The starting design is a nanobody that lays all three CDR loops across the strands and loops of its target, dTDP-4-dehydrorhamnose 3,5-epimerase from Methanothermobacter. All structures and binding effects here are computed, and none has been tested experimentally.

Target sequence: MIKGWNLHSKQEDRLICVVGMVKLALYDYREDSPTYQVLNEIFMGEKCPCVVYIPPGIFHGTKNIGNKISVVIGMPSLLYDPENVDERRVNPLDNDIIPYNWNCRME

Starting binder: QVQLVESGGGLVQPRGSLRLSCAASGFDLFFYRMSWYRQAPGKEREMVSTIRHLSDKTNYSDSVKGRFTISRDNAKNTVYLHMNSLKPEDTAVYYCNAKSRYRSPWGQGTQVTVSS

Structure prediction before any mutation:
């Protein structure tokens, strides 16, 4: 299962995978960043726990890479405001922004 | 289906004002650098104004700076060009453009005519 791509324009987020194992993909969409349009992958789960800090302007998504359900917890830096929703999404399987194939096998 | 539709063009007197709209469908224009271009008869298409993705940072050609304002309404998925102090030399077909990694969709244009 693939969740994302998500992006926040104002808030920072922190992600941790507390059950199972996921691949976290990050794509820097900050035009003034020295790593603009750079893709990163981070593997995280209960056997390799880490908290990943995601600044505003970075696309992020997760794919379950284990054989069981995965649980990812997000800890955003701003209070939710339903009149000013800061989360935006791009289709992870069909978009013209992020050059990433979620279904690519590592073998 | 990805589409950009311009509207709001027309005939206007010198020193008049118009607001052009560019409605996007099939994608979220917030993720794209949105631009207005214009093309007068017999001339090359030229940049008028841009607004960066993920921000309100804008840029203008020297010929329109101080007179035109680009803005974006994310709730309506629409970008605007507010044109003030119009001159006969602003007469052109105005085009909206979205710039991304792979594609650069264009609208079909809207005519602006400033009477001499």
């Amino acid at each position: 299962m693939i969740k994302g791509w998500n992006l926040h324009s104002k808030q920072e987020d922190r992600l941790i995978c507390v059950v199972g194992m996921v691949k976290l993909a990050l794509y820097d969409y900050r035009e003034d960043s020295p790593t603009y349009q750079v893709l990163n992958e981070i593997f995280m789960g209960e056997k390799c726990p880490c908290v990943v800090y995601i600044p505003p302007g970075i696309f992020h998504g997760t794919k379950n890479i284990g054989n069981k359900i995965s649980v990812v917890i997000g800890m955003p830096s701003l209070l939710y405001d339903p009149e000013n929703v800061d989360e935006r999404r791009v289709n992870p399987l069909d978009n013209d922004i992020i050059p990433y194939n979620w279904n690519c096998r590592m073998e | 289906q990805v589409q950009l539709v311009e509207s709001g063009g027309g005939l206007v007197q010198p020193r008049g004002s118009l607001r052009l709209s560019c409605a996007a469908s099939g994608f979220d224009l917030f993720f794209y650098r949105m631009s207005w271009y214009r093309q007068a008869p017999g001339k090359e298409r030229e940049m008028v104004s841009t607004i960066r993705h993920l921000s309100d940072k804008t840029n203008y050609s020297d010929s329109v700076k101080g007179r035109f304002t680009i803005s974006r309404d994310n709730a309506k998925n629409t970008v605007y060009l507010h044109m003030n102090s119009l001159k006969p030399e602003d007469t052109a077909v105005y085009y909206c453009n979205a710039k991304s990694r792979y594609r650069s969709p264009w609208g079909q244009g809207t005519q602006v005519t400033v009477s001499s």

The binder's CDR1 sets Phe31 into a largely hydrophobic patch and pairs Asp28 with target Arg88. CDR2 offers positive charges to target Glu31 and Asp32, while CDR3 lies along target Asp96 and Pro99. Numbering is sequential along each chain, with no antibody scheme. Each round is compared with the parent sequence, the best design so far.

Round 1 puts arginine in place of Tyr32, histidine in place of Leu54 and leucine in place of Arg103. On the target, the tyrosine touches Asp96 and Ile97, Leu54 touches Leu7 and Tyr29, and Arg103 forms a salt bridge with Asp96. The model says these swaps weaken the interface. It finds no reliable placement for the binder, so no single swap can be blamed.

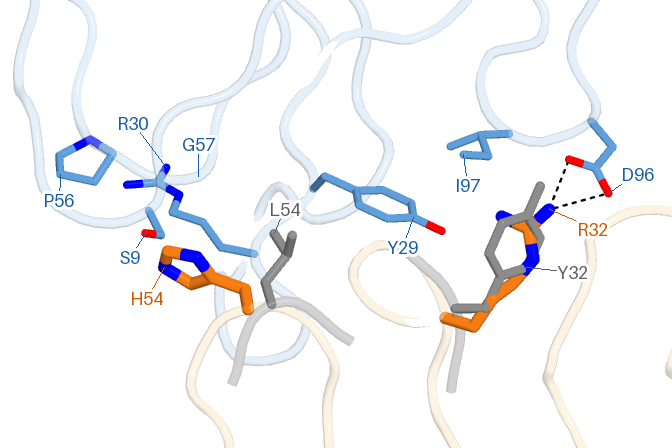
Histidine in place of Leu54 and arginine in place of Tyr32, with old side chains gray, new ones orange and target residues, including Tyr29 and Asp96, blue. These views use one predicted model apiece and draw its polar contacts as dashes; the text counts only contacts that most of the models share.

Round 2 tries leucine in place of Phe30, valine in place of Arg101 and lysine in place of Arg103. Phe30 rests against target Ser9 and Arg88, while the arginines meet target Pro99 and Asp96, respectively. In the prediction, this seems to hurt binding. The pose is too uncertain to show why.

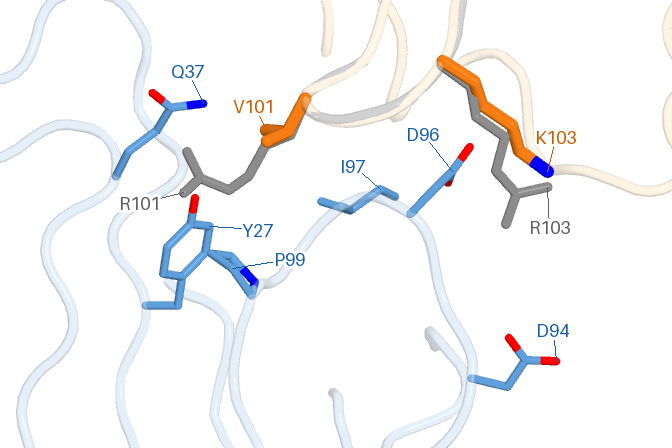
Valine in place of Arg101 and lysine in place of Arg103, near target Asp96 and Pro99.

Round 3 isolates alanine in place of Arg101, which leans on target Pro99. The target is expected to find this a looser partner. Again no dependable pose emerges, but the lone swap suggests that the long side chain helps seat CDR3.

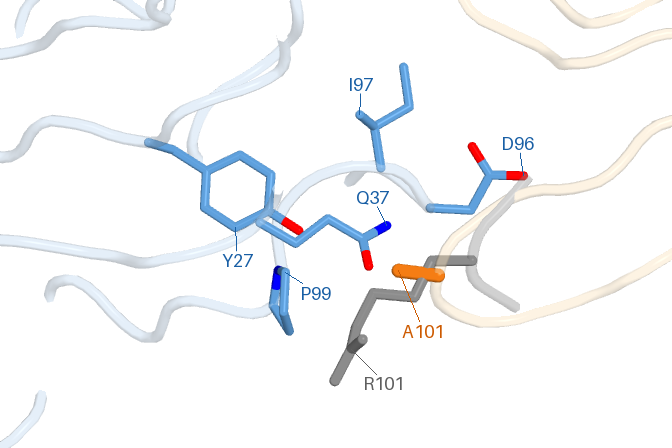
Alanine in place of Arg101, near target Tyr27 and Pro99.

Round 4 combines leucine in place of Asp28, threonine in place of Tyr32 and tyrosine in place of Arg103. Asp28 pairs with target Arg88, and the others both engage target Asp96. The variant is predicted to bind less tightly than the parent sequence. Removing complementary charges may contribute, though there is no trustworthy pose to check.

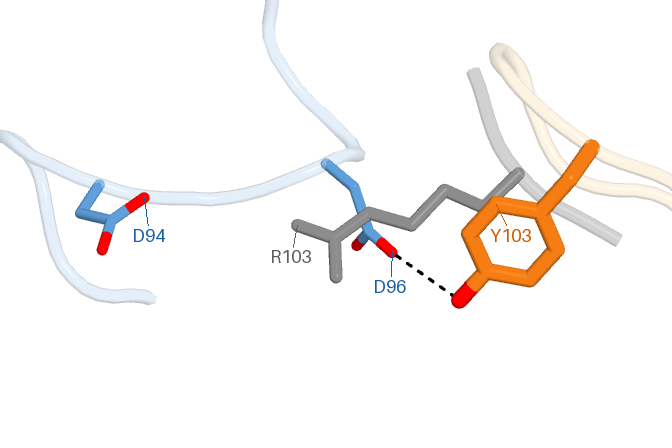
Tyrosine in place of Arg103, near target Asp94 and Asp96.

Round 5 puts leucine in place of Arg52, phenylalanine in place of Leu54 and arginine in place of Lys57. Arg52 forms salt bridges with target Glu31 and Asp32, Lys57 also pairs with that aspartate, and Leu54 touches target Leu7 and Tyr29. The model says the interface stays about as strong.

Leu52 still touches target Glu31, Arg57 keeps its position's salt bridge, and Phe54 moves to target Ser9, Arg30, Pro56 and Gly57. New packing may offset the lost charge pairs. The starting design remains the parent sequence.

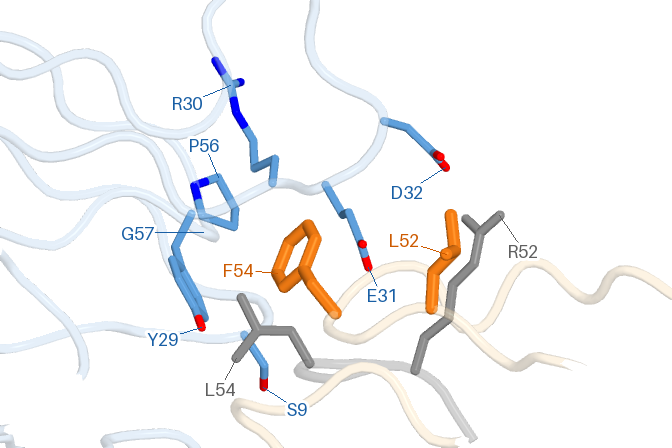
Phenylalanine in place of Leu54 and leucine in place of Arg52, near target Arg30, Glu31 and Pro56.

Round 6 tries leucine in place of Phe31, whose ring sits among target Leu7, Phe59, Arg88, Val90 and Ile97. In the prediction, this seems to help binding greatly, and the swap is carried forward.

Leu31 keeps its backbone hydrogen bond to target Tyr29 and still touches Phe59, Arg88 and Ile97. Meanwhile, binder Arg101 gains hydrogen bonds to target Tyr27 and the backbone of Ile97. The smaller hydrophobic side chain touches less, but may let neighboring CDR3 settle more snugly.

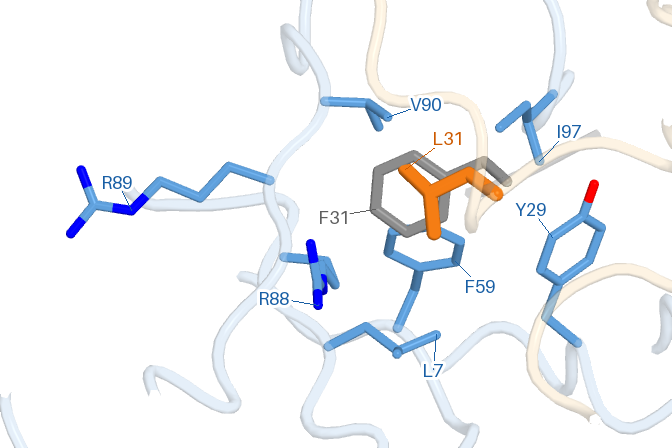
Leucine in place of Phe31, among target Phe59, Arg88 and Ile97.

Round 7 puts arginine in place of Lys99, which has no lasting contact with the target. The target is expected to find this an essentially unchanged partner. Arg99 also stays clear, which probably explains the tie, although binder Arg33 gains a salt bridge to target Glu31. The swap is not kept.

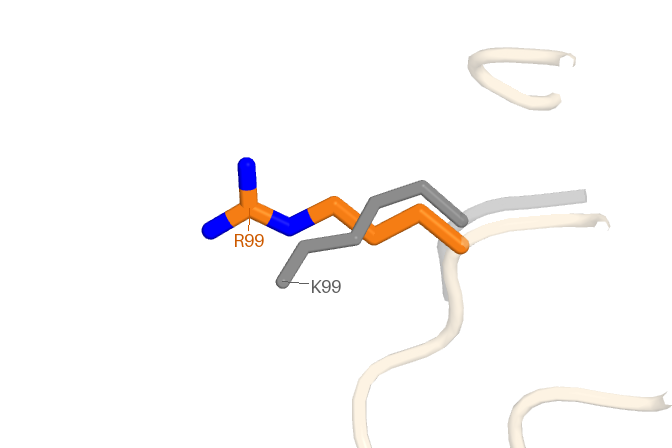
Arginine in place of Lys99, with no target residue near enough to draw.

Round 8 tries serine in place of Arg103, which in this parent sequence no longer holds the target steadily. The variant is predicted to bind about as well. Serine makes no lasting contact either, suggesting that the charge is now dispensable. The parent sequence stands.

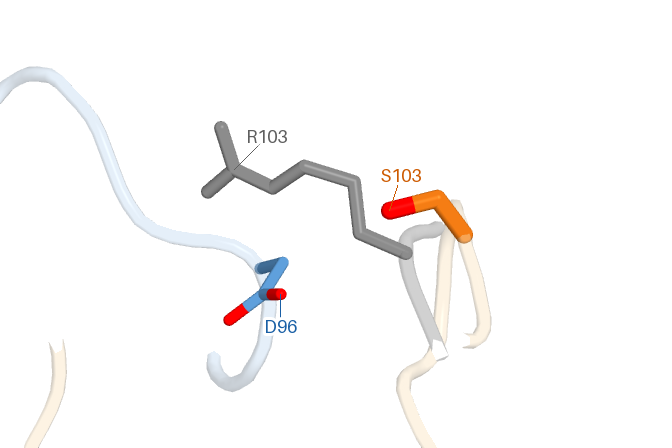
Serine in place of Arg103, near target Asp96.

Round 9 puts serine in place of His53, which lies against target Tyr29, Glu31 and Tyr36 and hydrogen-bonds to that Tyr29's backbone. The model says this weakens the interface. Ser53 makes only a backbone hydrogen bond to target Glu31, with which binder Arg33 now pairs. Losing the ring's packing probably outweighs these additions.

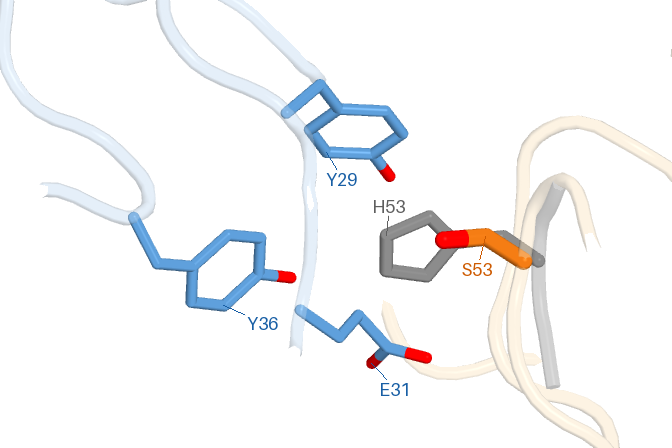
Serine in place of His53, near target Tyr29, Glu31 and Tyr36.

Round 10 tries leucine in place of Tyr102, which rests on target Asp96. In the prediction, this seems not to matter for binding. Leu102 keeps that contact and adds a backbone hydrogen bond, while binder Arg101 trades its bond to target Tyr27 for one to the backbone of Asn95. The ring appears optional, but the swap is not kept.

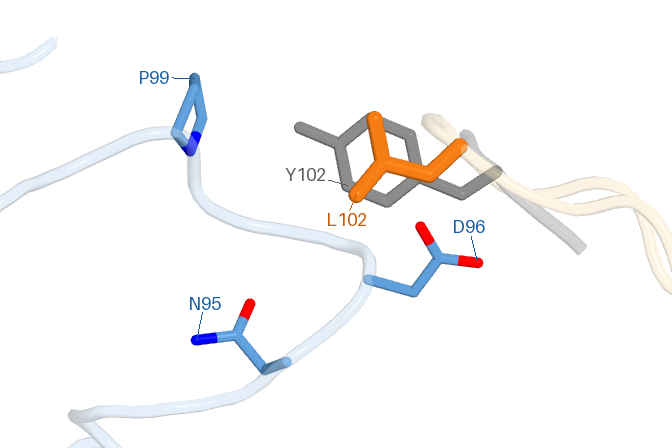
Leucine in place of Tyr102, near target Asn95 and Asp96.

Round 11 puts lysine in place of Arg103, still without a steady target contact. The target is expected to find this an equally good partner. Lysine likewise stays unengaged. Binder Arg101 loses its hydrogen bonds to target Tyr27 and Ile97 at no evident cost, and the parent sequence stands.

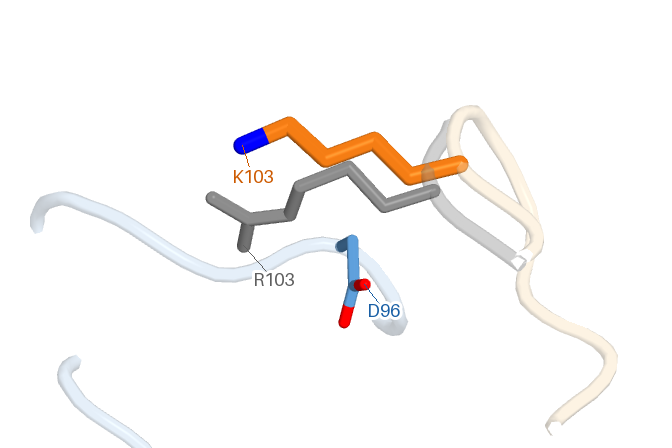
Lysine in place of Arg103, near target Asp96.

Round 12 tries arginine in place of Phe30, the ring against target Ser9 and Arg88. The variant is predicted to bind far less tightly than the parent sequence. Arg30 brings a positive charge beside target Arg88, which loses its salt bridge with binder Asp28. Repulsion probably compounds the loss of the ring.

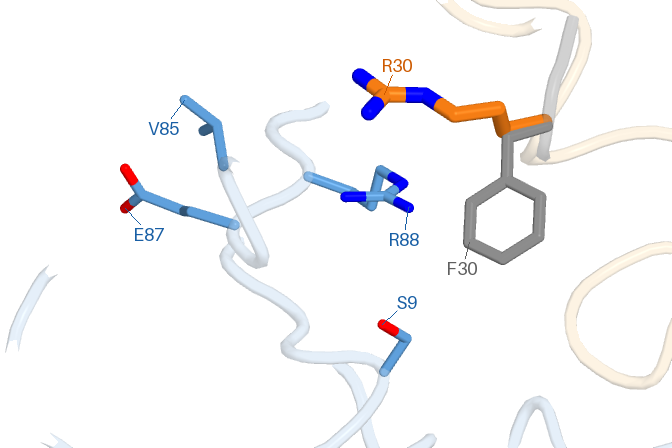
Arginine in place of Phe30, near target Ser9 and Arg88.

Round 13 combines phenylalanine in place of Tyr32, phenylalanine in place of His53 and glycine in place of Ser100. Besides packing, Tyr32 and Ser100 hydrogen-bond to target Asp96, and His53 to the backbone of target Tyr29. The model says these swaps strengthen the interface, and all are carried forward.

Both new rings preserve the old packing without those bonds, and Gly100 only grazes target Asp96. The backbones of binder Arg101 and Tyr102 gain hydrogen bonds to that aspartate, and Arg101 also settles against target Ile97. Removing hydroxyls may let the CDR3 backbone engage the aspartate instead, but no swap can be credited alone.

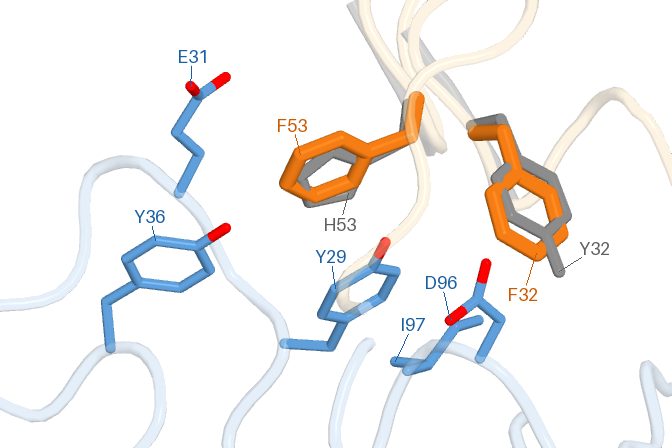
Phenylalanine in place of both His53 and Tyr32, near target Tyr29, Tyr36, Asp96 and Ile97.

Round 14 puts tyrosine in place of Phe53, which nestles against target Tyr29, Glu31 and Tyr36. In the prediction, this seems to hurt binding. Tyr53 keeps those neighbors and adds a hydrogen bond to target Tyr36, so the contacts do not explain the loss. Perhaps stripping water from the hydroxyl costs more than the bond repays.

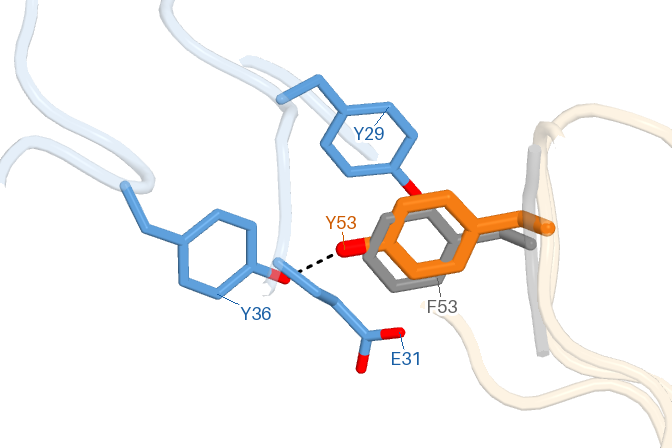
Tyrosine in place of Phe53, near target Tyr29, Glu31 and Tyr36.

Round 15 tries lysine in place of Arg101, whose side chain lies along target Ile97 and Pro99 and hydrogen-bonds to target Tyr27 and the Ile97 backbone. The target is expected to find this a looser partner.

Lys101 retains the packing and its backbone bonds to target Asp96, but loses the side-chain bonds. Those also vanish harmlessly in round 11, so arginine's broad, flat tip may matter for its shape too.

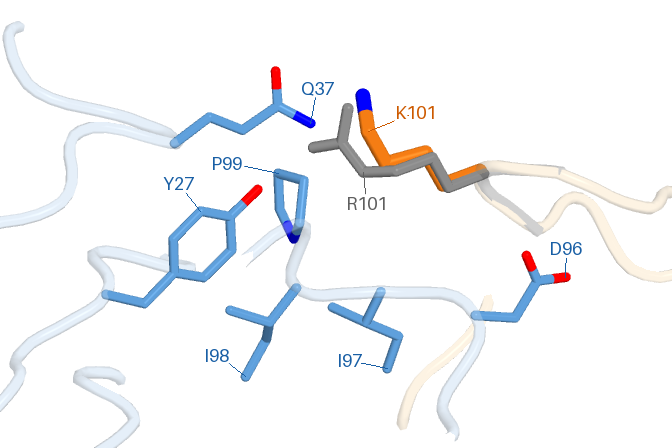
Lysine in place of Arg101, near target Tyr27, Ile97 and Pro99.

Round 16 puts aspartate in place of Phe30, still against target Ser9 and Arg88. The variant is predicted to bind less tightly than the parent sequence. Asp30 forms a salt bridge with target Arg88, but binder Asp28 loses its own, and binder Phe32 and Leu54 lose some packing. The new acid probably just competes for an occupied partner while sacrificing the ring.

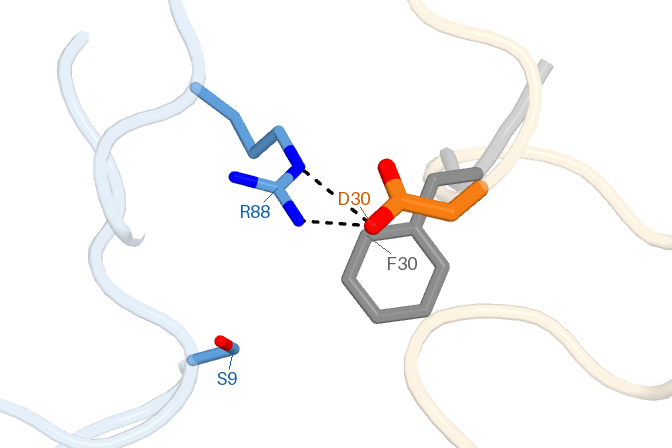
Aspartate in place of Phe30, near target Ser9 and Arg88.

The best design is that of round 13, carrying Leu31, Phe32, Phe53 and Gly100. It is predicted to bind far better than the start, with a confidently modeled interface.

Final binder: QVQLVESGGGLVQPRGSLRLSCAASGFDLFLFRMSWYRQAPGKEREMVSTIRFLSDKTNYSDSVKGRFTISRDNAKNTVYLHMNSLKPEDTAVYYCNAKGRYRSPWGQGTQVTVSS

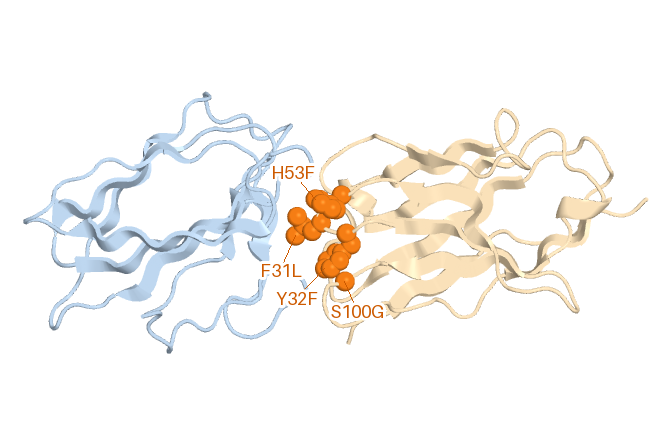
The final complex, with the target pale blue, the binder pale orange and side chains that differ from the start as orange spheres.

In CDR1, the predictions favor an acid at 28 and a ring at 30 against target Arg88. They favor leucine over phenylalanine at 31, the clearest single gain, beside target Phe59 and Ile97. In CDR2 they favor a ring at 53 against target Tyr29 and Tyr36, while positions 52, 54 and 57 tolerate some joint change.

Along target Asp96 to Pro99, they favor the binder's Arg101 and backbone hydrogen bonds from CDR3, with Phe32 and Gly100 supported only in combination with Phe53. Once Leu31 is present, binder positions 99, 102 and 103 accept the swaps tried. The predictions argue against either charge at 30, serine or tyrosine at 53, and giving up arginine at 101, even for lysine.